Side-chain changes in a nanobody against a bacterial OB domain-containing protein

Our target is a bacterial OB domain-containing protein, or possibly one domain of it: MKRNRISVGELNHHLGDSIFVEGLVYEIKDHGGILVIDLYDESGYVKAIIGPDSVYSHKTVGEIKKGFHIGVHGKVKTAPHSTFDVENENGNIEVDVEKMIIFGKKDKKMI

Our starting binder is this nanobody: QVQLQESGGGLVQPGGSLRLSCAASGTTRVLNTLGWYRQAPGKERELVASINRGGFLIYAESVEGRFTISRDNVKNTLYLQMNSLKPEDTAMYYCRDIDSDSWGQGTQVTVSS

Predicted structure:
């Protein structure tokens, strides 16, 4: 059974919902055991958060790099501090990731 | 010094199932991130699935919904349940401890009618 994906730009309408979203990886940062993936599509940007782990496993999610096409299952939550950048409609939310699907490297000039 | 040993491969018909196991030894601690990789003849080795100590999952799209990775931290054992097997799943399957970059010797999975 296939599930309709939600675009990145629509995520701010799904606060509190569990969702599936696809996008391209713009950046991956490790903040003290919390992995932050900047995920985007043609409709916007969002931070996808992989929560704390007692080990360095987030660094070994190194199968994921900038330009990869991924999908995440997760819950849309309020971001912990202000990121109301005027350039990002999703600046007040984040996706708390529960599972990731790797579709591959999207270096085919996906538009 | 992590040593990994895969088992459970074999010959199976399309639509069949196999369960791979990977036993870790040579360490007294719970390993962090474990993964299954596969390599078909003439192709690059690719990630099939991984699971970290906390249960975070990654799947390749080609196997998502058909394969299930799991682990037993008490036994230091990694599993891959492979359902609805297809000929394109034919490959040598390797267990890897990602942090130490330790690899098992591999177990062959062949899906053929």

The site has two parts. One is a stretch of loop and helix running from target D53 to I64, rich in polar side chains. The other is made of strands and includes target I50 and V97 to F103, where hydrocarbon side chains lie alongside E98 and K99. Residues are numbered sequentially along each chain, with no antibody scheme.

At the start, binder L57 and Y59 in CDR2, together with framework E61, form backbone hydrogen bonds with target M100 and I102, much as neighbouring strands do in a sheet. Binder E64 forms a salt bridge with target K99. On the helical side, binder T33 and I98 meet target T60, while binder Y37 and R96 engage target E63. Every structure and outcome we discuss is computed, and none rests on a binding measurement. Each candidate is made from the best design so far and compared with it.

1. We begin in CDR2 with F56→Y, and the candidate is predicted to bind more weakly. The original phenylalanine rests against target I50, V97 and M100, all nonpolar. Tyrosine adds a hydroxyl, which is costly to bury without a hydrogen-bonding partner. That is a plausible cause, although the candidate cannot be placed reliably enough to check. We keep phenylalanine.

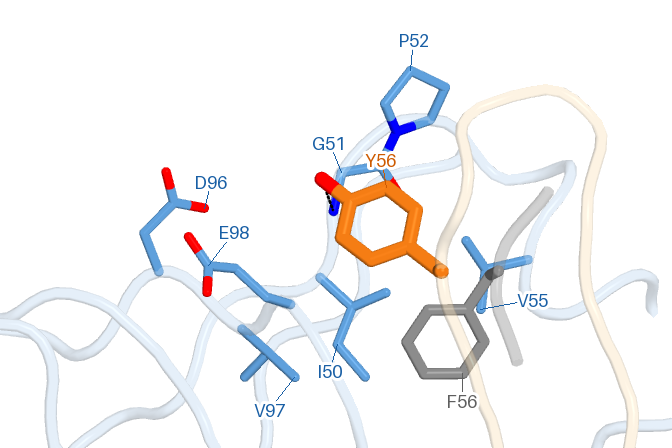
Binder F56→Y near target I50, V97 and E98, with the old side chain gray, the new one orange and target residues blue. Only one of the repeated predictions is pictured each time, with dashes for its possible hydrogen bonds; only those that persist from model to model count as bonds in the text.

2. With D99→F in CDR3, predicted binding is weaker. The aspartate only brushes target Y56, and the position of the mutant on the target is uncertain, so the contacts do not explain the loss. Perhaps a large, oily ring suits this spot less than a short, charged group. The aspartate stays.

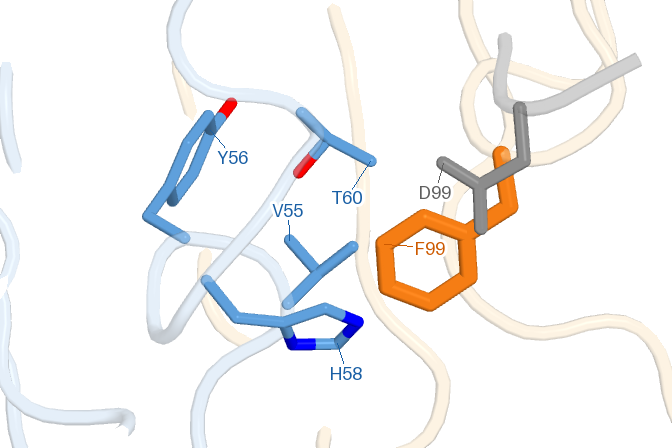
Binder D99→F with target V55, Y56, H58 and T60.

3. The mutation I58→S, in CDR2, is expected to give a much weaker binder. Isoleucine lies against target I102, between the binder residues that pair with the target's strand. Serine is small and polar, so it probably gives up hydrophobic contact that supports this pairing. No dependable arrangement of the complex emerges, and we retain isoleucine.

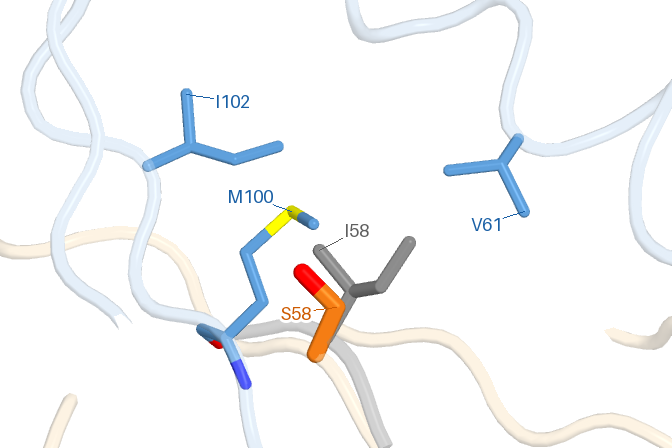
Binder I58→S, laid onto the earlier design's pose, with target V61, M100 and I102.

4. For N32→F/R53→H, in CDR1 and CDR2, predicted binding is essentially unchanged. Binder N32 grazes target V55, Y56 and S57, and binder R53 grazes target D53. Neither replacement keeps a consistent contact. Elsewhere, binder F56 picks up target E98, while binder R96 loses its salt bridge to target E63. These changes may cancel, or may simply matter little. Neither mutation is carried forward.

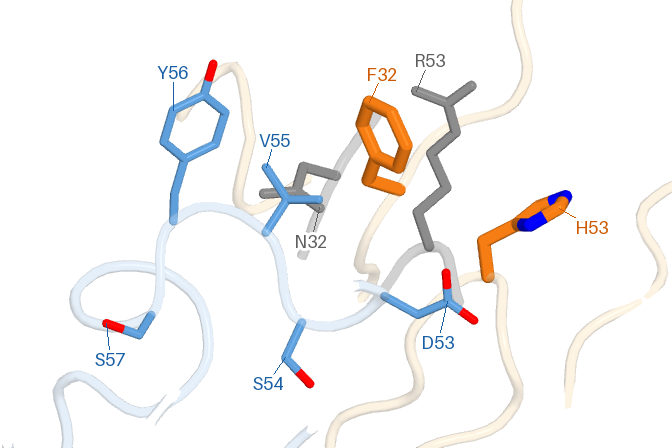
Binder N32→F/R53→H beside target residues D53 to S57.

5. Next is I58→F/D99→K, for which the predicted effect is strongly negative. A rigid ring replaces the branched side chain that meets target I102, and the charge is reversed beside target Y56. The ring might crowd the strand pairing, and the lysine might be unwelcome near target K59. Without a trustworthy model of the complex or either mutation alone, we cannot divide the blame. Both are dropped.

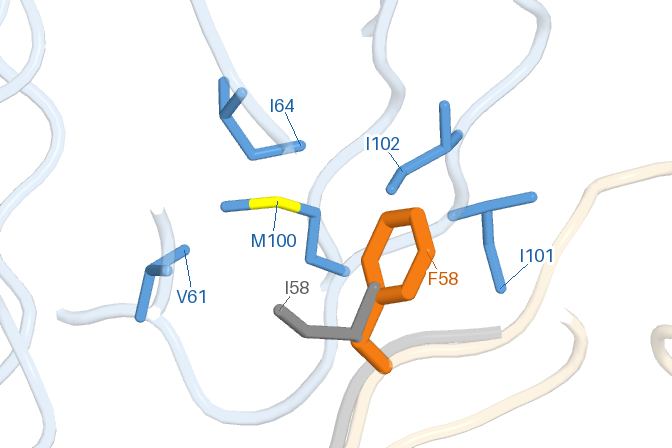
Binder I58→F, laid onto the earlier design's pose, with target V61, I64, M100, I101 and I102.

6. The CDR2 pair L57→Y/I58→A is predicted to bind much more weakly. Binder L57 lies along target K99 and bonds through its backbone to target M100, while binder I58 covers target I102. Alanine, like serine earlier, removes most of that cover. This could be enough, but the tyrosine may also contribute, and the new contacts cannot be established. We stay with the starting design.

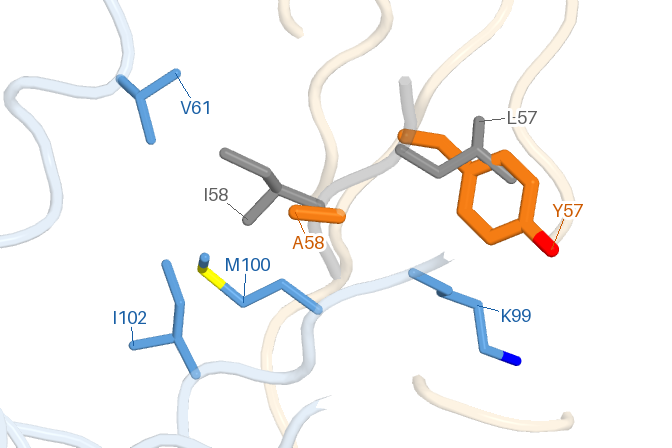
Binder L57→Y/I58→A, laid onto the earlier design's pose, with target V61, K99, M100 and I102.

7. With D99→I, we have a candidate expected to be a far weaker binder. Again a nonpolar group replaces an aspartate that just reaches target Y56, and again the binding arrangement is unresolved. So faint a contact does not account for the loss. The aspartate may matter for its polarity or for the shape of CDR3, and we keep it.

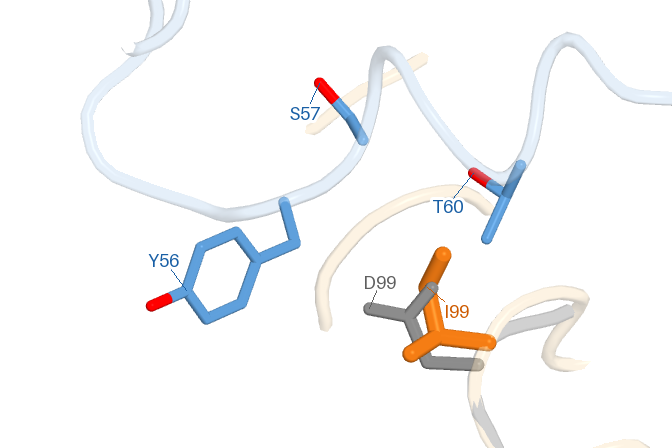
Binder D99→I, laid onto the earlier design's pose, with target Y56, S57 and T60.

8. The combination R29→K/I98→Y is predicted to bind more tightly. In CDR1, neither arginine nor lysine at position 29 holds a lasting contact with the target. In CDR3, tyrosine rests on target T60 as isoleucine did, and binder F56 also gains contact with target E98. A broad ring with a polar tip seems well suited to a helix bearing K59, T60 and E63, but neither mutation is tested alone, so the credit belongs to the pair. Both enter the best design so far.

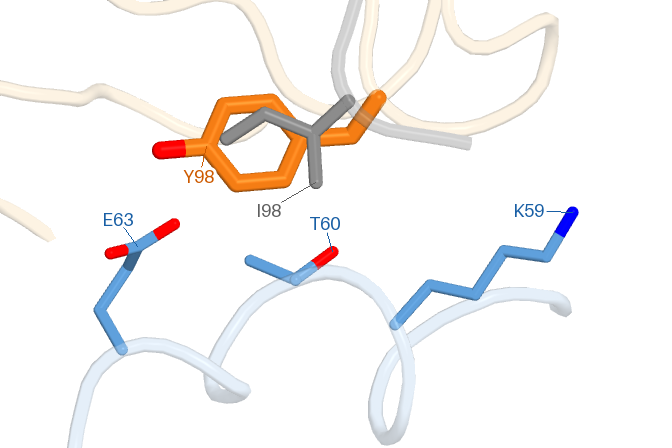
Binder I98→Y with target K59, T60 and E63.

9. Back in CDR2, F56→L makes predicted binding stronger. Phenylalanine touches target I50, V97, E98 and M100, whereas leucine keeps only I50 and E98. Around it, binder N52 now meets target Y56 and T60, and binder I58 reaches target V61, although binder Y59 loses target I101. A smaller nonpolar side chain may let the whole loop settle better, which would also fit the poorer result with the larger, more polar tyrosine. We carry leucine forward.

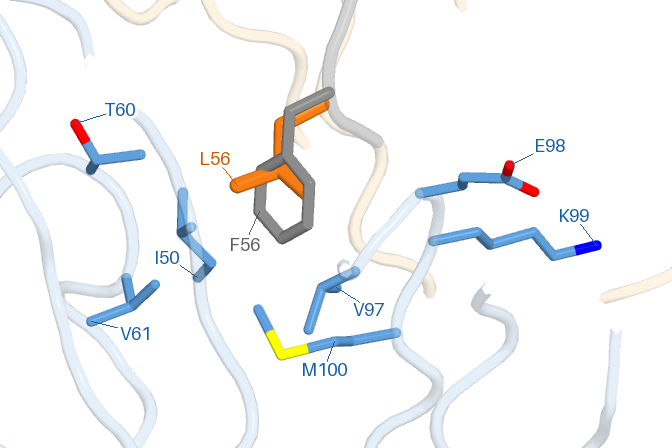
Binder F56→L with target I50, T60, V61 and V97 to M100.

10. For Y59→W in CDR2, the predicted effect is negative and large. Tyrosine lies against target K99 while its backbone bonds to target M100 and I102. Tryptophan could in principle make the same backbone bonds, so its bulk or its lack of a hydroxyl is the likelier problem. This remains an inference, because the candidate finds no well-defined position on the target. Tyrosine stays.

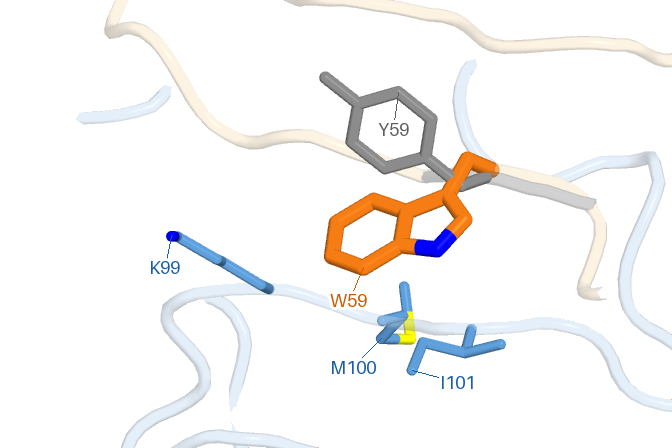
Binder Y59→W with target K99, M100 and I101.

11. With N52→S, also in CDR2, the candidate is predicted to bind much more tightly. Asparagine leans on target Y56 and T60. Serine keeps the Y56 contact and forms a hydrogen bond to the backbone of target S54. Binder T33 now sits against target S57, with hydrogen bonds involving the backbone of each. There are losses too: binder Y37 no longer rests on target E63, binder I58 leaves target V61, and the backbone of binder D99 loses a hydrogen bond to target K59. The shorter side chain probably lets the target's loop nestle against CDR1 and CDR2, which would outweigh those losses. This is now the best design so far.

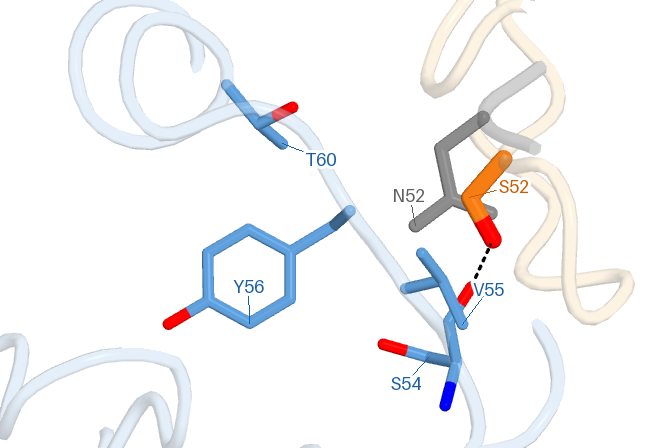
Binder N52→S with target S54, V55, Y56 and T60.

12. Under S52→N/L57→T, predicted binding is far weaker. Asparagine touches target S54 but lacks serine's hydrogen bond, and the contacts between binder T33 and target S57 disappear. Threonine keeps the backbone bond to target M100 but loses leucine's backbone bond to target E98 and its contact with target K99. Binder L56 gains target Y56 and V97, evidently without compensating. Undoing the previous mutation could explain much of the loss, so the share due to threonine is unclear. We adopt neither change.

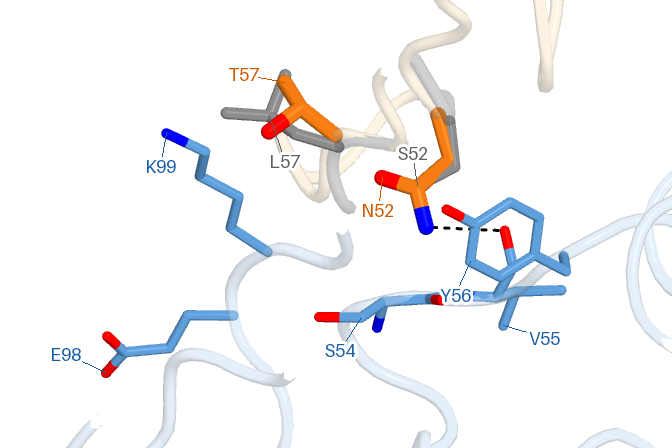
Binder S52→N/L57→T with target S54, V55, Y56, E98 and K99.

13. The candidate with T33→A/I58→F is expected to be a much weaker binder. In CDR1, alanine removes the hydroxyl with which threonine bonds to the backbone of target S57. In CDR2, phenylalanine replaces an isoleucine now fitted against target M100 and I102. Either change could be harmful, and the modelled complex is too uncertain to tell us which. Both are set aside.

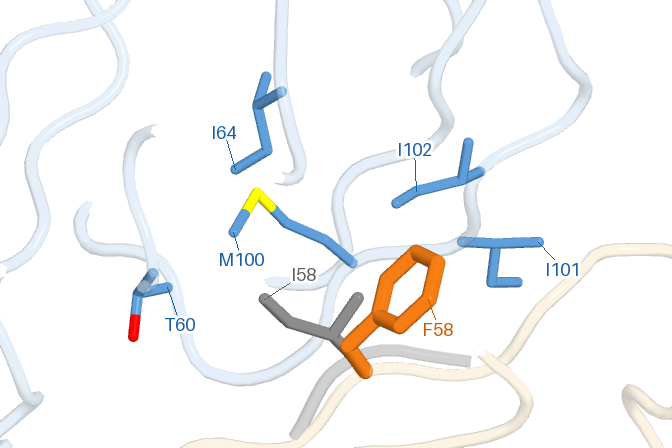
Binder I58→F, laid onto the earlier design's pose, with target T60, I64, M100, I101 and I102.

14. For D99→E in CDR3, the predicted effect is strongly negative. In the best design so far, the aspartate forms a hydrogen bond with target S57. Glutamate has the same charge and is just one methylene longer, yet it only skims target K59, and the backbone of binder T33 also loses its bond to target S57. Charge alone is apparently not enough, and the length must fit too. We keep aspartate.

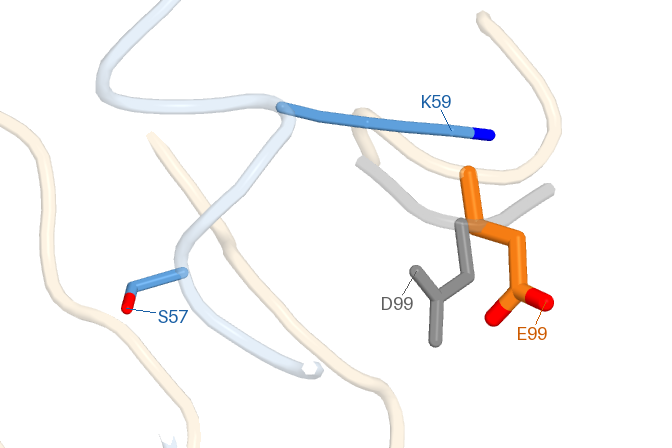
Binder D99→E with target S57 and K59.

15. With D99→H, the nanobody is predicted to bind far more weakly. Histidine can form hydrogen bonds, but here it gives up aspartate's bond to target S57 and makes only a glancing contact with target K59. Binder T33 loses its hold on target S57 altogether. As with the other replacements here, a side chain larger than aspartate seems to fit poorly beside this loop. The mutation is discarded.

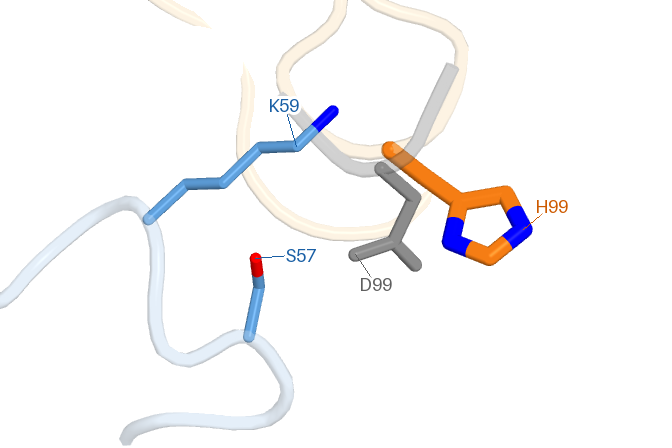
Binder D99→H with target S57 and K59.

16. In CDR1, L31→P makes predicted binding much weaker. Neither leucine nor proline has a persistent contact with the target, yet nearby binder T33 loses its hydrogen bonds and close fit with target S57. Binder L56 gains contact with target V97 and E98, to no apparent benefit. Proline restricts the backbone and has no amide hydrogen, so it probably reshapes the loop that presents T33. Leucine stays.

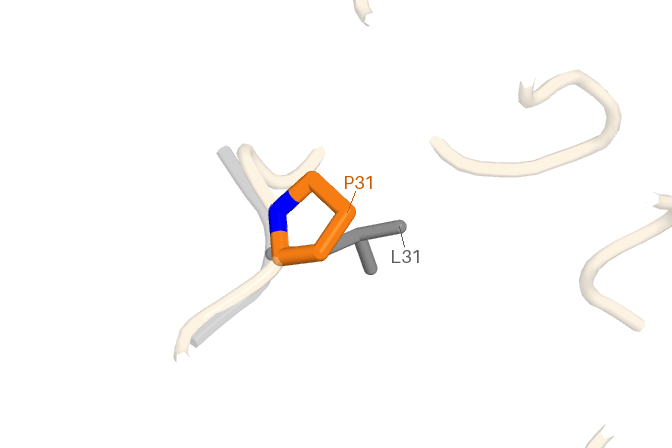
Binder L31→P, with no target residue close enough to be drawn.

The best design overall is candidate 11, which carries R29→K/N52→S/F56→L/I98→Y. It is predicted to bind much more tightly than the starting nanobody, with a confidently modelled interface, and its sequence is: QVQLQESGGGLVQPGGSLRLSCAASGTTKVLNTLGWYRQAPGKERELVASISRGGLLIYAESVEGRFTISRDNVKNTLYLQMNSLKPEDTAMYYCRDYDSDSWGQGTQVTVSS

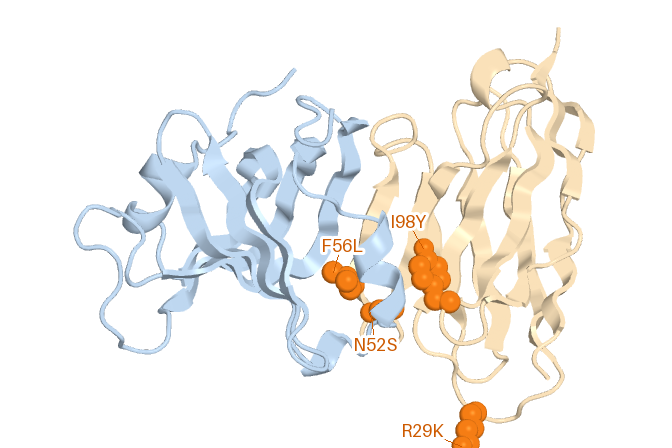
The whole final complex, with the target pale blue, the binder pale orange and the side chains that differ from the start as orange spheres.

So what does this target want from a binder? Along its strand, the predictions favor backbone pairing through binder L57, Y59 and E61, supported by moderately sized hydrophobic side chains: leucine at 56 against target I50, and isoleucine at 58 against target M100 and I102. They prefer tyrosine to tryptophan at 59.

At the target's S54 to S57 stretch, they favor short polar side chains, namely binder S52, T33 and D99. Target S57 appears central, since every candidate seen to lose contact there is predicted to bind far more weakly.

On the helix, binder Y98, introduced together with K29, ends up lying across target S57, K59, T60 and E63 and hydrogen bonding to E63. Binder Y37 and R96 also engage target E63, although R96 sits near the like charge of target K59, and binder E64 pairs with target K99. The roles of Y37, R96 and E64 come from the models alone, as none is mutated.

The predictions argue against aromatic rings at binder position 56, against shrinking I58 to a polar residue, against enlarging the side chains at 52, 59 or 99, and against proline at 31. They favor a close fit and well-placed hydrogen bonds over added bulk.